The target is the ribonucleotide reductase stimulatory protein.

Target sequence: MQLVYFSGTGVTKRIAWRFDGRSLKEYDGGEYVLLFPSYGAPGQGLIPQPVQRFLEKHSGNLRAVAGVGNVTFGPDFCRGAEQVARHYNVPLLAAIDVHAQRHELDKIKRFLEGEKVESILPGA

Starting minibinder: SEEELFKEDLKDLINFIEFSIKFGEKMKKKENPKFYKKFIKKMKKYYKKAKKVKKEGKDLEEKVIYLERKVEEIAYFFGLFQELYEYYDF

The predicted pose of the binder on its target:
């Protein structure tokens, strides 16, 4: 299974390239995990517009999502990725800080390799 | 390699900062110039720091992560992430 990403400052791309991830522009069809920067707050839009437009066209092949955020934002950390996971009824694999931890990366790897990975959302 | 991933990340960060400054200069001429002057000033501070890290090429992982936090804080607290995402060609 492939990883598809959107990146702004480069953090998300750095993480995605560990898994041979493709950008939104490079997606050519097939089942995928979505990784994107999830820094939004209420009133500013929780999901990057390019990601929202991509999901409007390609949600049928979405299988899981992971968010990249900045823990210094407190409760806003990865809220956009949570919203995507709930809206499309897919697991949220990880909420990854700018300084990504090995255990978070391992969850993405396991899912891409075909393992079942528990959603980090309550009630999943 | 880890070093290569962080070199690419730094290149992307510099491009994002350059775009953010250009965006701020454009918006400053249209509306709310005091707001965008502050945004630009903060981004220029980290632009200079990022270019110094690129030139020195030392402790990339630690320094790139630090710079990304600061640049993201600026974009977040100014409420400009959505505008930057819409117009920056990634």
């Amino acid at each position: 299974m492939q990883l598809v990403y959107f990146s702004g400052t480069g953090v998300t791309k750095r993480i995605a390239w560990r898994f041979d991830g493709r950008s939104l522009k490079e997606y050519d069809g097939g089942e995928y995990v979505l990784l994107f920067p999830s820094y939004g707050a209420p009133g500013q839009g929780l999901i990057p517009q390019p990601v929202q437009r991509f999901l409007e066209k390609h949600s049928g092949n979405l299988r899981a999502v992971a968010g990249v955020g900045n823990v210094t934002f407190g409760p806003d950390f990865c809220r956009g990725a949570e919203q995507v996971a709930r809206h499309y009824n897919v697991p949220l694999l990880a909420a990854i800080d700018v300084h990504a931890q090995r255990h978070e990366l391992d969850k993405i790897k396991r899912f891409l390799e075909g393992e079942k990975v528990e959603s980090i959302l309550p009630g999943a | 390699s880890e070093e290569e991933l962080f070199k690419e990340d730094l290149k992307d960060l510099i491009n994002f900062i350059e775009f953010s400054i250009k965006f701020g200069e454009k918006m400053k001429k249209k509306e709310n110039p005091k707001f965008y002057k502050k945004f630009i000033k903060k981004m220029k501070k980290y632009y200079k720091k990022a270019k110094k890290v690129k030139k020195e090429g030392k402790d990339l992982e630690e320094k790139v992560i630090y710079l990304e936090r600061k640049v993201e804080e600026i974009a977040y607290f100014f409420g400009l992430f959505q505008e930057l995402y819409e117009y920056y060609d990634f």

All structures and binding changes below come from a model's assessment of each variant, not from measurement.

The first round tried F16H/Y85V in the binder, and computed binding went down. In helix 1, H16 kept the phenylalanine's contacts with target G8 and T9 and added a hydrogen bond to the G8 backbone. In helix 4, Y85 had lain against target F6, P37 and P48, whereas the shorter valine reached only F6. Losing the proline contacts may have been the cost, though neither substitution was tested alone.

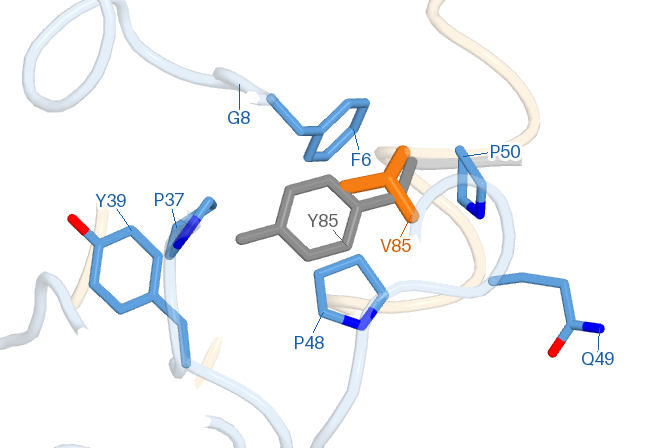
Y85V near target F6, P37 and P48, with the old side chain gray, the new one orange and target residues blue. In every panel, a dashed line is a polar contact in that particular model; the discussion ignores those that don't recur across predictions.

R69H, in helix 3, was expected to hurt. The arginine had formed a salt bridge with target D97, hydrogen-bonded to N70 and touched V98. Histidine stayed in contact with all three, but the salt bridge became a hydrogen bond. A short, mostly neutral side chain probably gave up the charge attraction without adding enough packing in return.

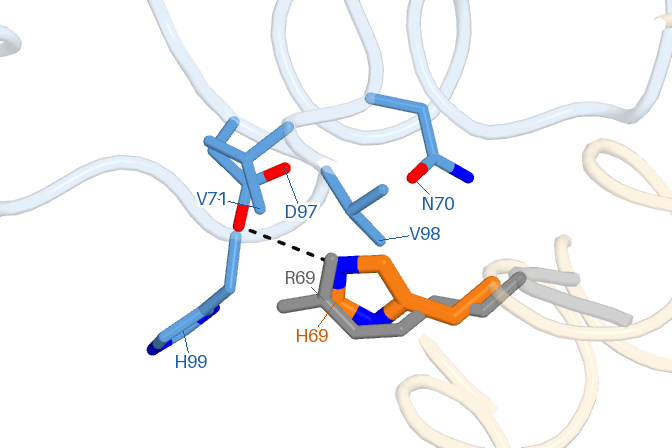
R69H beside target N70, D97 and V98.

With E8G/V71A, the binder was far less likely to bind, by the model. E8 in helix 1 had rested against target W17, a contact glycine could not make. Position 71 in helix 3 had no lasting contact with the target as either residue. Glycine can loosen a helix and alanine may have weakened the binder's own packing, so either could have contributed.

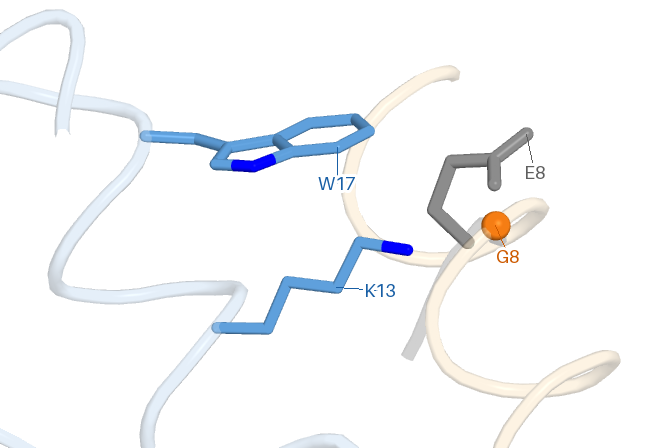
E8G with target K13 and W17.

Computed binding fell with F16L. Leucine still touched target T9 but no longer G8, and binder D9 and D12 lost contact with target G10. A flat ring seemed to cover this glycine-rich loop better than a branched side chain.

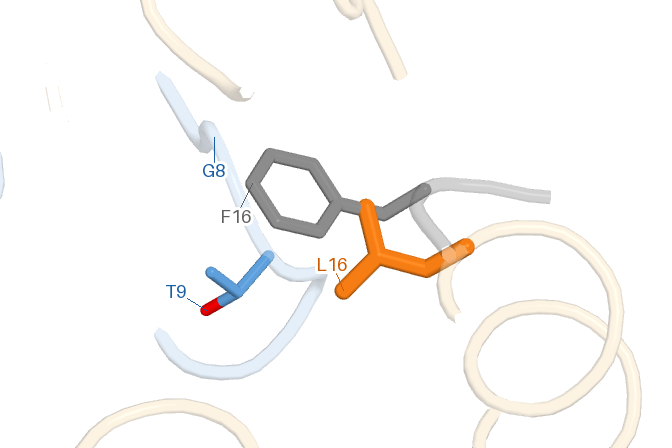
F16L beside target G8 and T9.

The helix 3 pair E61T/E73N left predicted binding about the same. Both glutamates had been peripheral, E61 grazing target H99 and E73 brushing N70, T72 and F73. T61 made no persistent contact, while N73 hydrogen-bonded to target T72. The added bond brought no net benefit, and the starting sequence remained the working design.

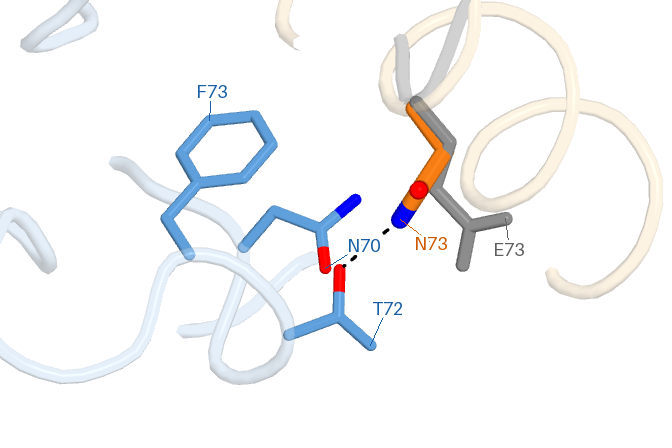
E73N near target N70, T72 and F73.

L13P, in helix 1, made binding less likely, by the model. Leucine had nestled against target T9, with a hydrogen bond between their backbones, but proline only skimmed it. Proline lacks an amide hydrogen and tends to kink helices, which might also explain why binder E2 and L5 lost their contacts with target R18.

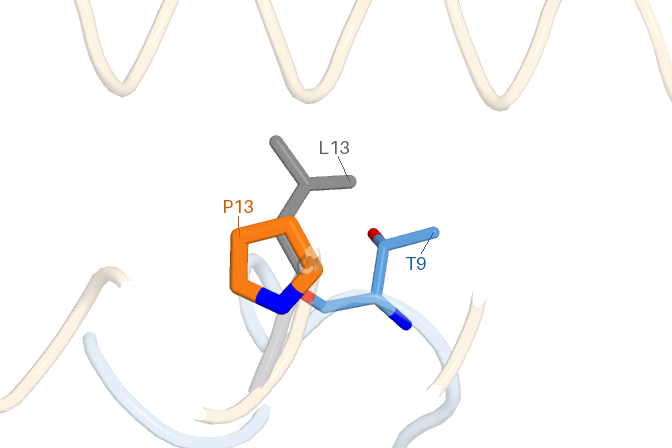
L13P next to target T9.

The next round, E2D/L13Q, lowered computed binding. Near the start of helix 1, aspartate preserved the salt bridge to target R18. Glutamine, like proline before it, lost the backbone hydrogen bond and most of the contact with target T9. That suggested a need for leucine's nonpolar bulk at position 13, although E2D could not be ruled out.

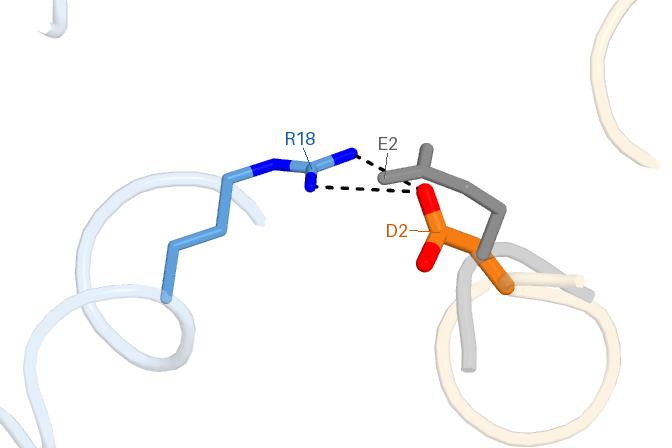
E2D with target R18.

E8K was expected to hurt. Lysine did not maintain the glutamate's contact with target W17, and binder D12 lost its packing against target G10 and K13. This target helix carries K13, R14 and R18, so an added positive charge was plausibly repelled. Both replacements tried at position 8 had removed an acid and the W17 contact.

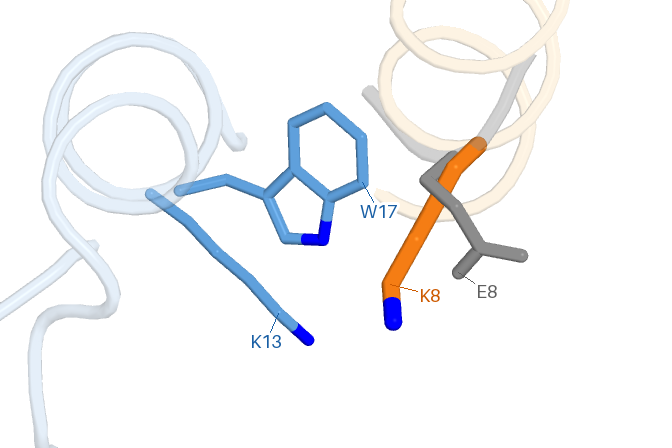
E8K near target K13 and W17.

Computed binding went up with E72Q/G79S, which became the working design. In helix 3, Q72 retained the glutamate's hydrogen bonds to target T9, Y39 and N70, so these did not require a charge. In the following loop, S79 settled against target Q44, which glycine had only grazed. Binder E68 also traded its salt bridge with target R14 for a hydrogen bond to T9. A neutral amide may have been easier to bury, or serine may have fitted better; the round could not separate the two.

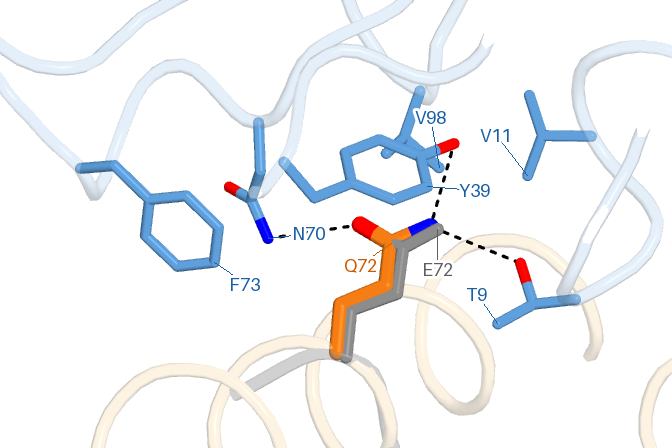
E72Q among target T9, Y39 and N70.

On this new background, E68Y sent computed binding sharply down. The helix 3 glutamate had hydrogen-bonded to target T9 and touched both T9 and V11, while tyrosine kept only V11. Binder L5 also lost target W17 and R18, hinting that the bulky ring disturbed the seating of helix 1.

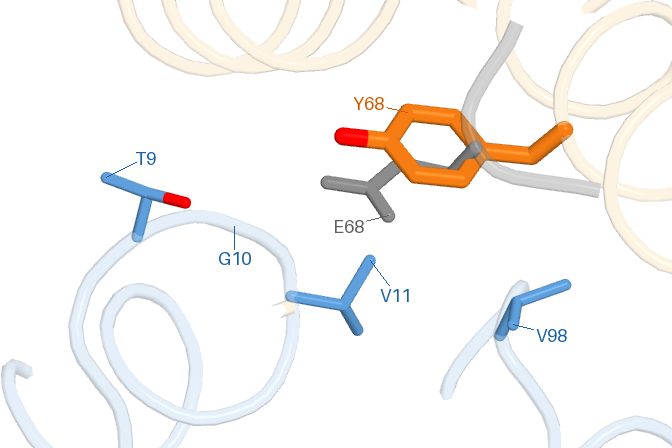
E68Y beside target T9 and V11.

R69H was then tried in the presence of Q72 and S79, and was expected to hurt here too. Histidine again offered target D97 a hydrogen bond in place of a salt bridge, and its bond to N70 involved the backbone. Seeing this on two backgrounds supported the idea that it was a poor exchange for arginine.

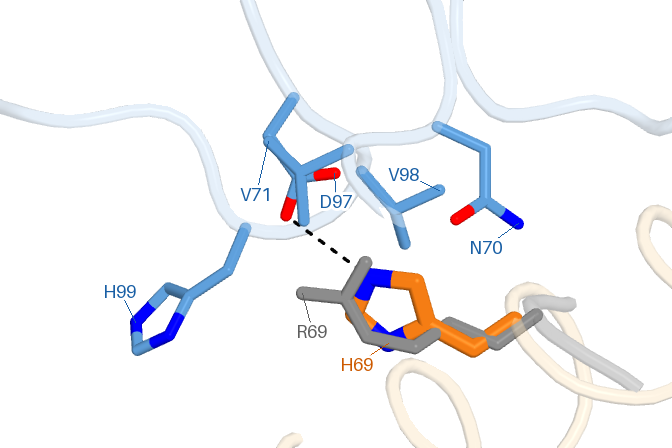
R69H with target N70, D97 and V98.

F6V/D89E left the binder less likely to bind, by the model. In helix 1, F6 had lain against target R14, which valine hardly reached. Position 89, in the binder's tail, had no consistent target contact in this comparison. Loss of an aromatic surface against the arginine was the more evident explanation, though it was not isolated.

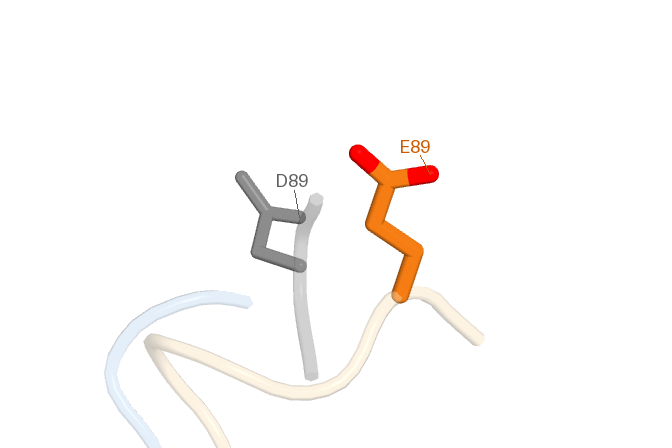
D89E, with the old binder overlaid on the new pose and no target residue near enough to draw.

Y85R was expected to hurt badly. The tyrosine's contacts with target F6 and P48 gave way to a hydrogen bond from arginine to the backbone of target G45. As with valine earlier, the nonpolar patch lost its aromatic partner, and a polar bond elsewhere apparently could not compensate.

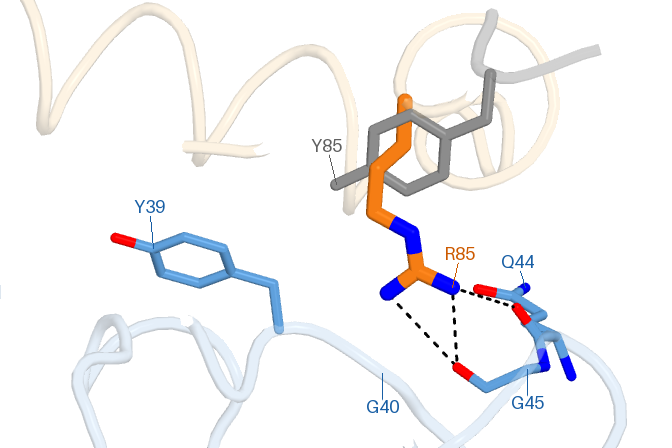
Y85R near target Y39, Q44 and G45, with the old binder overlaid on the new pose.

F81Y, in helix 4, made little difference to computed binding. Either ring lay against target Y39, and the added hydroxyl found no hydrogen-bond partner on the target. The working design kept F81.

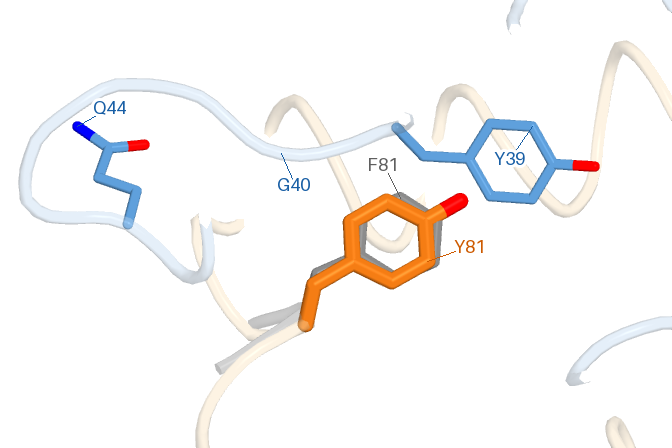
F81Y beside target Y39, G40 and Q44.

With F81R/D89N, computed binding dropped steeply. R81 touched target Y39 and F73 and hydrogen-bonded to the backbones of S38 and G40, while position 89 stayed free of stable contacts. The new bonds did not explain the drop. Burying a charge where either aromatic ring had served may have been costly, and binder D9, D12 and F16 lost contacts with target G8 and G10. D89N could also have played a part.

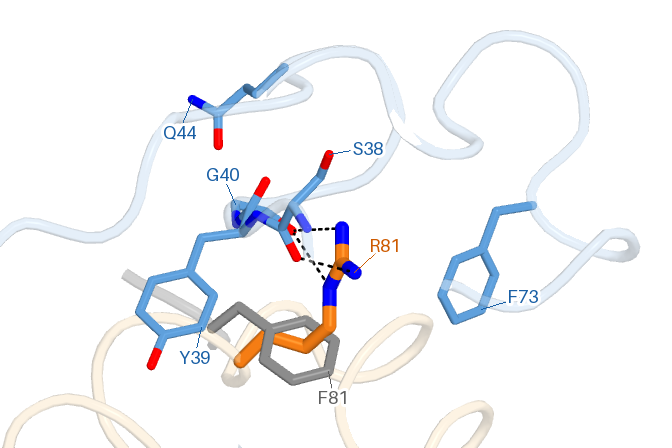
F81R among target S38, Y39, G40 and F73.

R69Y made the binder more likely to bind, by the model, and was carried forward. Tyrosine replaced the salt bridge to target D97 with a hydrogen bond, as histidine had, but it also spread across target N70, T72, D97 and V98. A positive charge was therefore not essential here. The larger ring probably supplied the packing that histidine lacked.

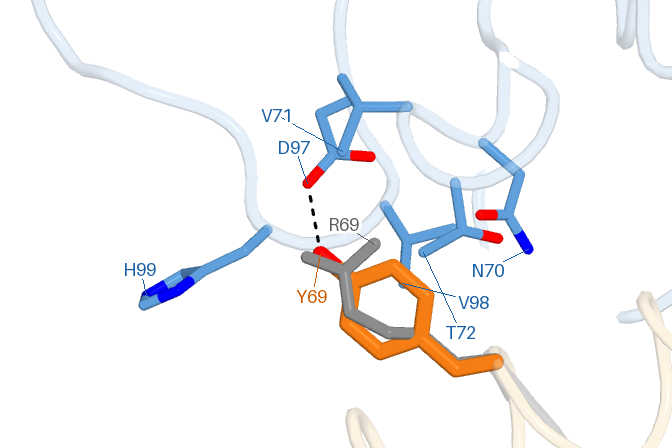
R69Y among target N70, T72, D97 and V98.

The best design combined R69Y/E72Q/G79S. By the model it was far more likely to bind than the starting design, and its interface was predicted with confidence.

Final sequence: SEEELFKEDLKDLINFIEFSIKFGEKMKKKENPKFYKKFIKKMKKYYKKAKKVKKEGKDLEEKVIYLEYKVQEIAYFFSLFQELYEYYDF

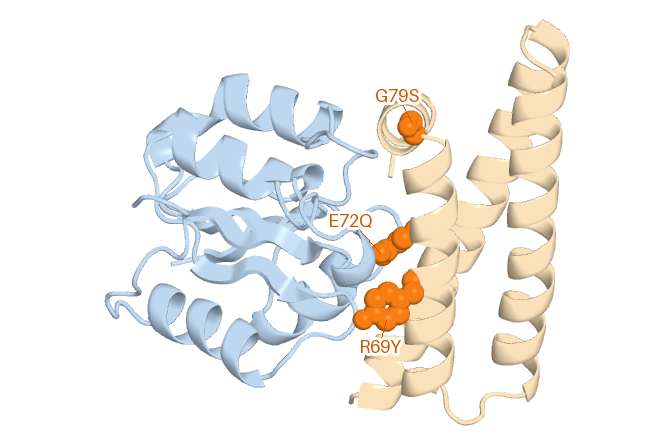
The whole final complex, with the target pale blue, the binder pale orange and side chains changed from the start as orange spheres.

For this target, the predictions favor a first helix that presents acids to the basic face: binder E2 to target R18, E8 and D12 to K13, and D9 to R14. Between them, they favor binder F6 against target R14, and L13 and F16 over the G8–T9 loop. In helix 3, the preferred side chains are hydrogen-bonding ones at 68 and 72, with Q72 accompanied by S79, and a tyrosine at 69 that both packs and bonds to target D97. Helix 4 is best served by aromatic rings: phenylalanine or tyrosine at 81 against target Y39, and tyrosine at 85 against target F6 and P48. Binder Y76, Q82, E86 and F90 also contact the target but were never varied.

The predictions argue against glycine or lysine at 8, proline or glutamine at 13, tyrosine at 68, histidine at 69, and smaller or charged replacements for the aromatic rings, with less certainty where substitutions came in pairs. Above all, they discourage trading a well-fitted ring for an extra hydrogen bond.